# Substitutions in a minibinder designed against a pithovirus kinase

The starting design is a 66-residue, three-helix minibinder modelled against a kinase from pithoviruses, with each helix touching the target.

Target sequence: MEFRGINPSAVRQYLGSCLTERIKGRKTTGYLKCKLDHDLVLYQNEIKAYSKLADLDVCPKLLHHEVVFDCKVSYKLLGSTLEEDKGEFTLYAYYIEVERYGVDLVEKFGKASSFSVYCMNKDRPFNKQELALCFPYPQHIQTQIIDLVEKMYKAGVCHKDLHSGNVLIKDEVVKIIDFEFCEFDSI

Starting design: MTRIEKLLIRLILIVSDLKESGTSFESLSESKRKRGMDAVEEIESDSDSAAIRNFAAATRYYFLNN

In silico complex, binder last:
Amino acid sequence: MEFRGINPSAVRQYLGSCLTERIKGRKTTGYLKCKLDHDLVLYQNEIKAYSKLADLDVCPKLLHHEVVFDCKVSYKLLGSTLEEDKGEFTLYAYYIEVERYGVDLVEKFGKASSFSVYCMNKDRPFNKQELALCFPYPQHIQTQIIDLVEKMYKAGVCHKDLHSGNVLIKDEVVKIIDFEFCEFDSI
Amino acid sequence: MTRIEKLLIRLILIVSDLKESGTSFESLSESKRKRGMDAVEEIESDSDSAAIRNFAAATRYYFLNN
Repeated sequence: MEFRGINPSAVRQYLGSCLTERIKGRKTTGYLKCKLDHDLVLYQNEIKAYSKLADLDVCPKLLHHEVVFDCKVSYKLLGSTLEEDKGEFTLYAYYIEVERYGVDLVEKFGKASSFSVYCMNKDRPFNKQELALCFPYPQHIQTQIIDLVEKMYKAGVCHKDLHSGNVLIKDEVVKIIDFEFCEFDSI
Repeated sequence: MTRIEKLLIRLILIVSDLKESGTSFESLSESKRKRGMDAVEEIESDSDSAAIRNFAAATRYYFLNN
């Protein structure tokens, strides 16, 4: 299937250029997470998580966030004349700038967690031993990860995508990143 | 925008990201793969459009073979 109207690849390149120009103009110093998305849910989740966790030493500081540009993208699925097989949506270009903080655990240790630990919610008990077994690193690193996840849980933040690529380390101190999939307790 | 339209656009963006980065679907985190596959499955189950269901099926094939 192919799109008709504005080609999604061409729109992606244009919005990518818009992001690049905005970032260049700001002289950013942090780590940049740049995304294109059809809504702002993941963007808003990340901002909310950083806000809830700011004073807990769980994550690097959120330095800046911005929706840079948006445009309408039209599509029509080929091989159909049905009206339901066409539409349009808004494509957003945004970035999140976070304090640079060392490297991830995969880069540091040359090995990864055994699976994504993505479901920490009020209906599933927090299990420290299960969490530690997922992260095959020295005990002082495992202990820190457990403590950070406990802080997140108590703050009502369920990460939903926790793995070694989302845990950073600097001078033997770990922090967690990448909160786009978070779910939040109402309490 | 309808639920099916949101899921269709999600698949479009996931495929676009994979193609632009040269990244395989299998290299994504478990949560990202589940997000993609759940969208395919819901579209195939709930869409009244053969073209949209066919797009979801083609996306499943792409995910499994790239």

On binder helix 1, Ile9 and Leu13 cover a patch formed by target Asp37, His38, Phe89 and Leu91, while Asp17 pairs with target Arg12. Helix 2 lies against target Asp161 and Phe181, and helix 3 and its preceding loop meet target Leu77 and Asp85. All structures and effects on binding described here are computed, not measured.

(1) Introducing p.Ile9Met into helix 1 leaves predicted binding about the same. Methionine keeps the contacts with target His38 and Phe89 and also reaches Leu91, but the extra packing brings no evident advantage. The starting design remains the working design.

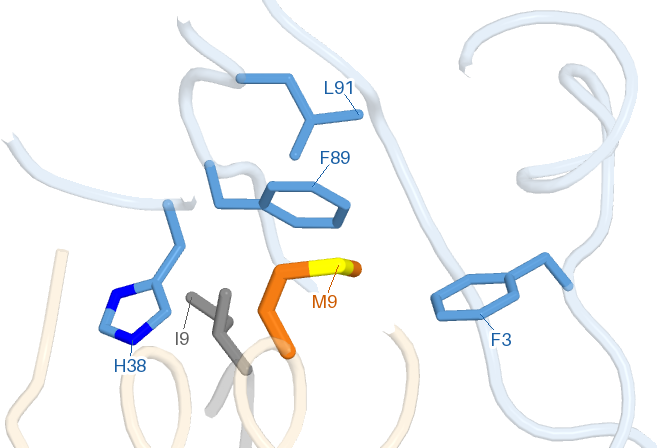
The p.Ile9Met site with target His38, Phe89 and Leu91, showing the old side chain in gray, the new one in orange and target residues in blue. Dashes in these pictures mark polar contacts in a single prediction; a bond that most other predictions lack is treated as absent in the text.

(2) Between the working design and the p.Lys32His mutant, neither is predicted to bind better. Both side chains rest on target Phe181 from helix 2, and histidine adds a hydrogen bond to target Glu180. That bond may merely offset the loss of positive charge beside an acidic surface, and Lys32 stays.

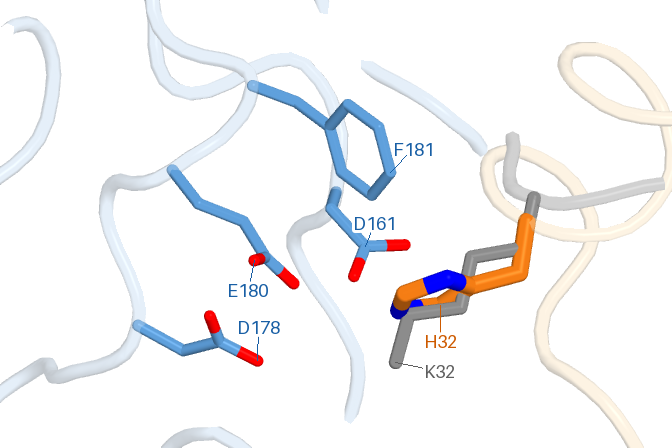
The p.Lys32His site with target Asp161, Asp178, Glu180 and Phe181.

(3) With p.Ile9Phe, the binder is predicted to grip the target less well. The mutant cannot be placed reliably, so its contacts are unknown. A rigid ring may fit poorly where isoleucine meets target His38 and Phe89, and Ile9 is retained.

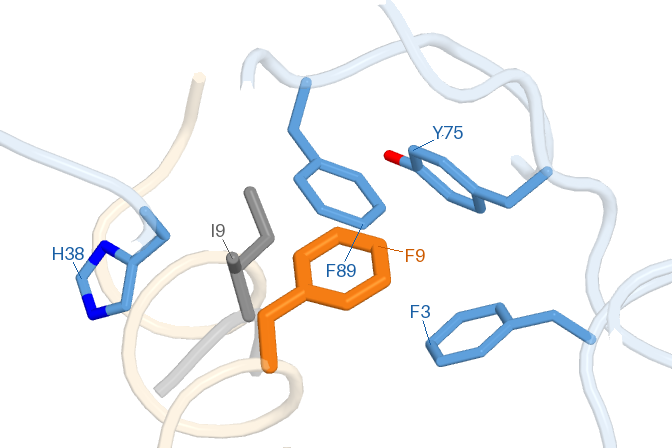
The p.Ile9Phe site with target Phe3, His38, Tyr75 and Phe89.

(4) If p.Ser49Lys is introduced into the loop before helix 3, binding is expected to stay about the same. Serine's hydrogen bond to target Asp85 gives way to a salt bridge, plus a hydrogen bond to the backbone of target Glu84. One polar attachment seems to serve as well as the other, and Ser49 stays.

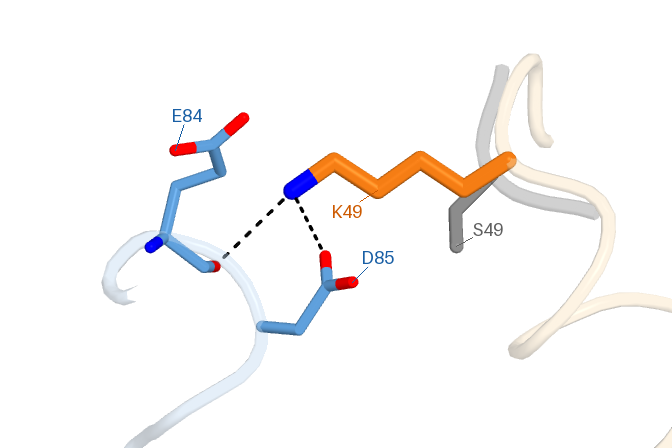
The p.Ser49Lys site with target Glu84 and Asp85.

(5) The prediction favors neither the p.Ile9Leu mutant nor the working design, which stands. Like methionine, leucine adds target Leu91 to the contacts with His38 and Phe89, again suggesting that this extra reach is worth little.

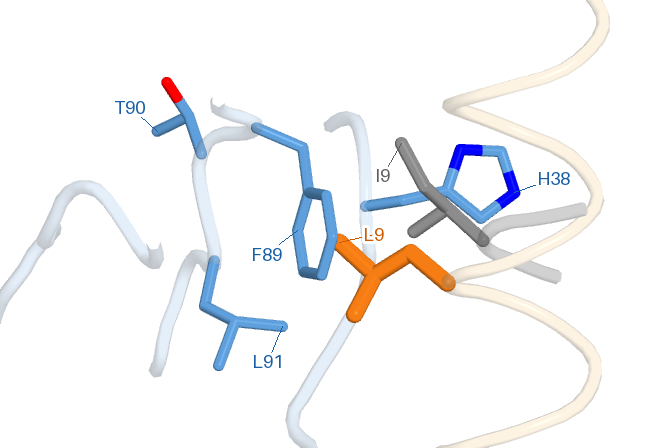
The p.Ile9Leu site with target His38, Phe89 and Leu91.

(6) With p.Ile9Val, the modelled grip is about the same, and the substitution is not kept. Although one carbon smaller, valine still touches target His38 and Phe89. This position appears to accept a range of nonaromatic hydrophobic side chains.

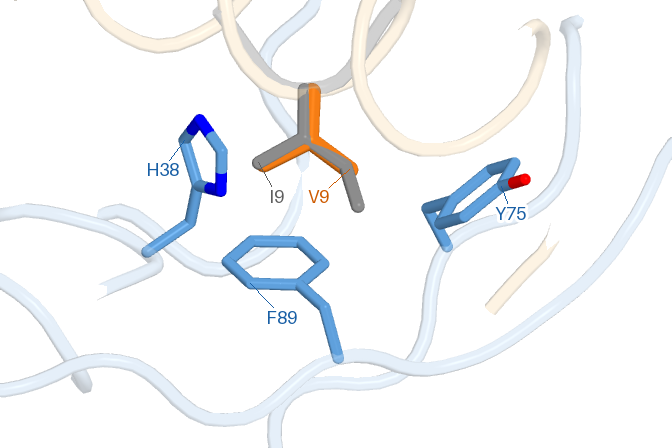
The p.Ile9Val site with target His38, Tyr75 and Phe89.

(7) Introducing p.Ile12Met into helix 1 makes little difference to predicted binding. Isoleucine has no consistent target contact in this design, and methionine only grazes target Pro8 and Phe89, probably too lightly to matter. The working design is unchanged.

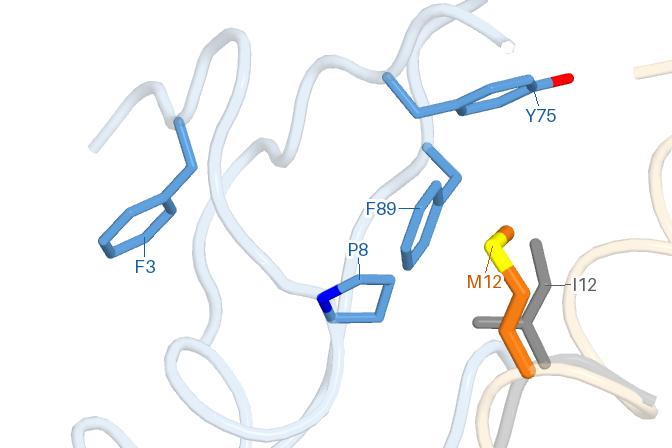
The p.Ile12Met site with target Phe3, Pro8, Tyr75 and Phe89.

(8) Of the working design and the p.Ser49Met mutant, the better predicted binder is the working design, which is retained. The mutant's position on the target is uncertain. Serine and lysine both make polar contacts with target Asp85, so methionine's lack of an equivalent group is a plausible cause.

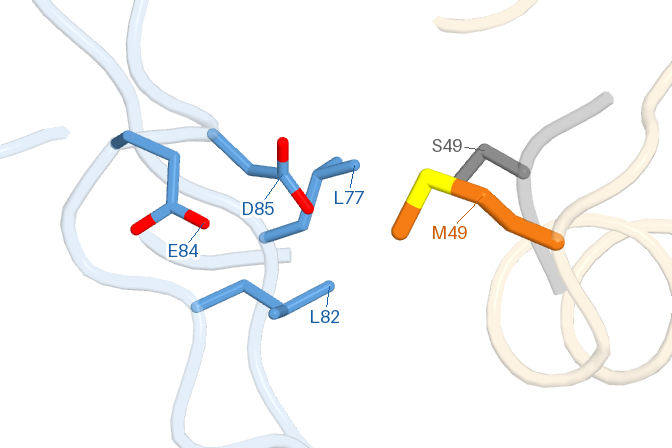
The p.Ser49Met site with target Leu77, Glu84 and Asp85.

(9) With p.Ser31Val in helix 2, the binder is predicted to grip the target far better. Serine forms hydrogen bonds to target Asp161 and the Lys160 backbone. Valine gives these up but still sits against target Asp161 and Phe181, and elsewhere binder Val15 gains contact with target Met1. A nonpolar side chain may suit the neighboring aromatic ring better than a hydroxyl, whose hydrogen bonds must repay the cost of shedding water. This mutant becomes the working design.

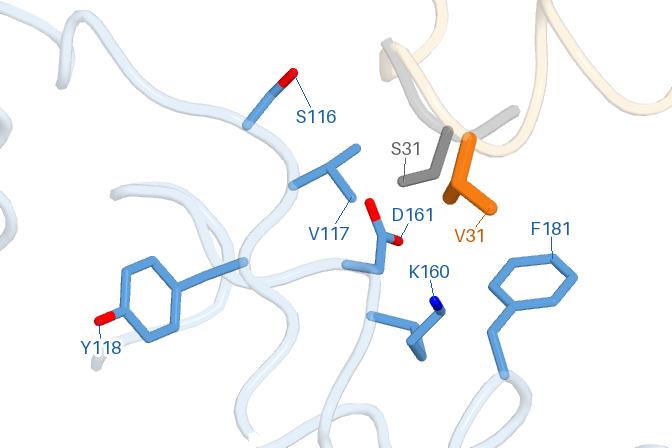
The p.Ser31Val site with target Tyr118, Lys160, Asp161 and Phe181.

(10) If p.Thr59Ile is introduced into helix 3, binding is predicted to weaken. Threonine touches target Met1, whereas isoleucine finds no lasting partner. Binder Val15 also loses target Met1 and binder Leu13 loses target His38, although binder Lys6 gains it. The larger residue may shift how the helices sit, and Thr59 is kept.

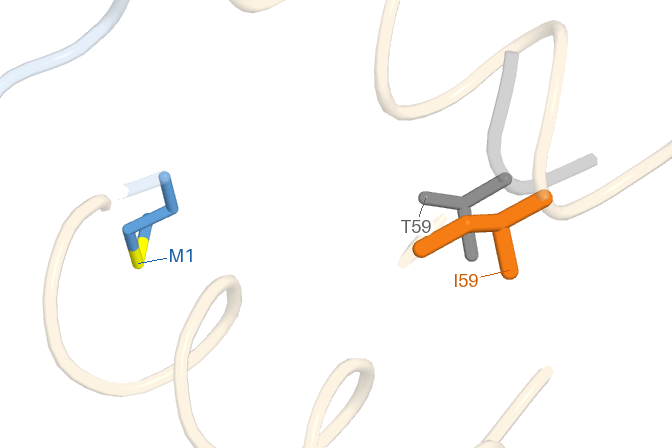
The p.Thr59Ile site with target Met1.

(11) Between the p.Ala51Trp mutant and the working design, the prediction favors the working design. Alanine, on helix 3, fits against target Leu77 and Asp85, while tryptophan keeps only Leu77. Among other shifts, binder Val15 and Phe55 both lose target Met1. The bulky ring appears to disturb the surrounding fit, and Ala51 stays.

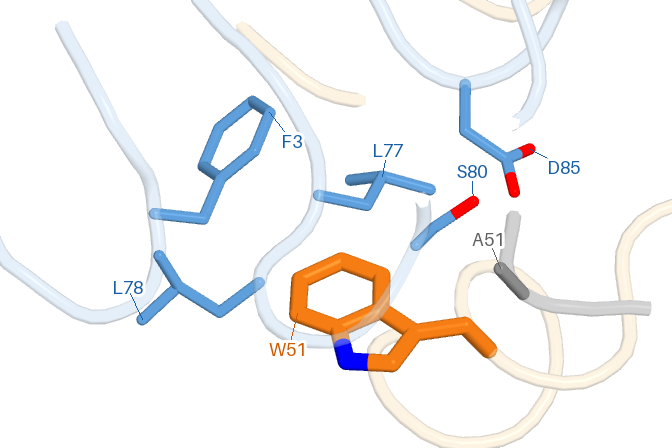
The p.Ala51Trp site with target Leu77, Leu78, Ser80 and Asp85.

(12) With p.Ile52Gln in helix 3, the modelled grip improves. Glutamine preserves the packing against target Leu77 and adds a hydrogen bond to the backbone of target Glu84, which isoleucine's side chain cannot make. That bond may outweigh the contacts lost between binder Leu8 and target Tyr75 and between binder Ala51 and target Asp85. The substitution joins Val31 in the working design.

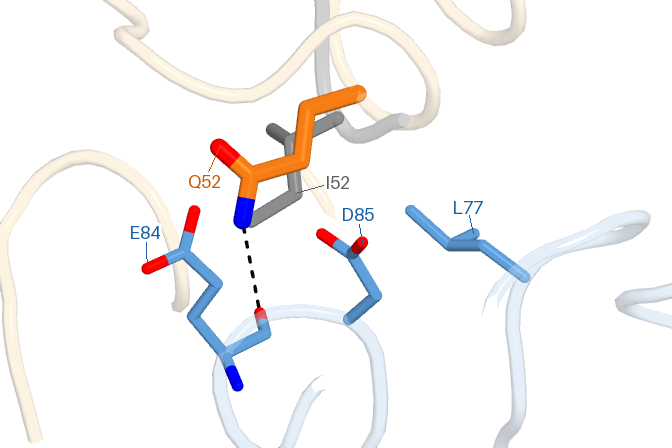
The p.Ile52Gln site with target Leu77, Glu84 and Asp85.

(13) Introducing p.Ile12Phe improves predicted binding. In the current working design, isoleucine touches target Phe3 and Tyr75, whereas phenylalanine lies against target Met1, Phe3 and Pro8. Its broad ring may cover this nonpolar patch better than isoleucine or the flexible methionine, though the latter was tested in an earlier design. The substitution is carried forward.

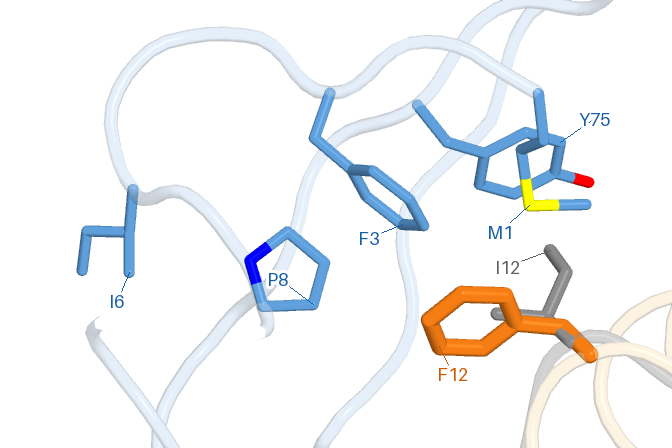
The p.Ile12Phe site with target Met1, Phe3, Pro8 and Tyr75.

(14) Of the working design and the p.Ala51Met mutant, the working design is by far the better predicted binder. Methionine keeps target Leu77 and regains Asp85, while binder Phe55 loses target Met1, as it does with tryptophan. Both results suggest that space here is limited, although the contacts do not explain the size of this drop. Ala51 is retained.

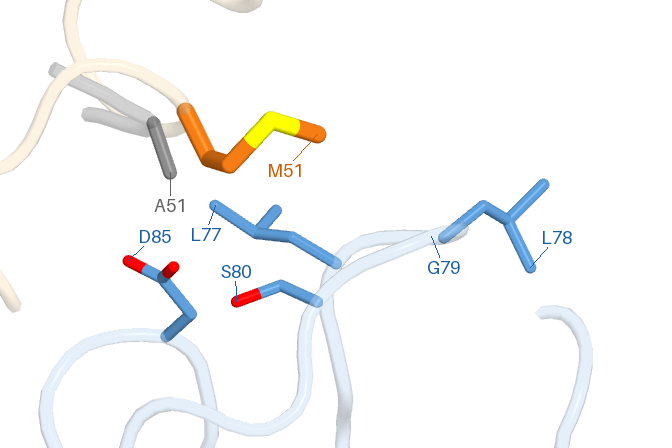
The p.Ala51Met site with target Leu77, Leu78, Ser80 and Asp85.

(15) With p.Lys6Ser in helix 1, the binder is expected to hold the target about as well as before. Lysine's packing against target His38 is exchanged for a hydrogen bond to the same residue, apparently an even trade. Lys6 stays.

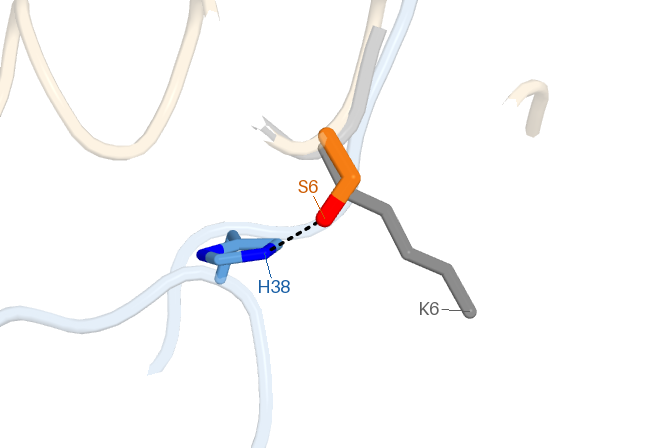
The p.Lys6Ser site with target His38.

The best design of the series combines p.Ile12Phe, p.Ser31Val and p.Ile52Gln. It is predicted to bind far better than the starting design, and its interface is modelled with confidence.

Final design: MTRIEKLLIRLFLIVSDLKESGTSFESLSEVKRKRGMDAVEEIESDSDSAAQRNFAAATRYYFLNN

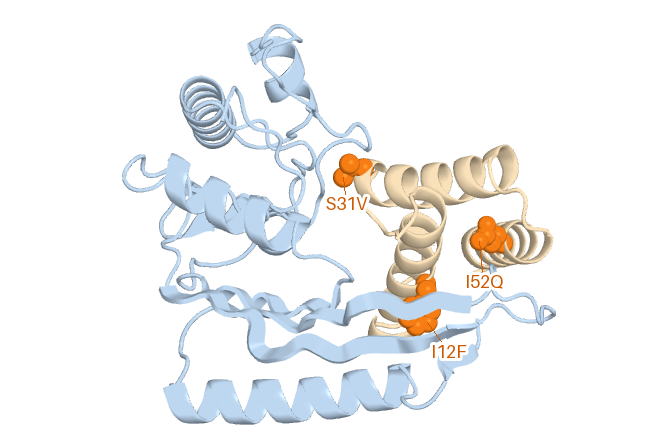
The final complex, with the target in pale blue, the binder in pale orange and the side chains of binder Phe12, Val31 and Gln52 as orange spheres.

The predictions favor a binder that engages this kinase through all three helices. On helix 2, they prefer a small nonpolar valine at position 31, against target Asp161 and Phe181, even at the expense of hydrogen bonds. On helix 1, they favor an aromatic ring at position 12 over target Met1, Phe3 and Pro8, and a nonaromatic hydrophobic residue at position 9 beside target His38 and Phe89. Binder Leu13 and the salt bridge from binder Asp17 to target Arg12 persist, though neither position was varied.

Around helix 3, the predictions favor glutamine at position 52, which both packs against target Leu77 and bonds to the Glu84 backbone, together with a small residue at 51 and a polar partner for target Asp85 at 49. They disfavor phenylalanine at 9, methionine at 49, tryptophan or methionine at 51 and isoleucine at 59. Added hydrophobic bulk appears useful only where the target offers both a nonpolar surface and room to receive it.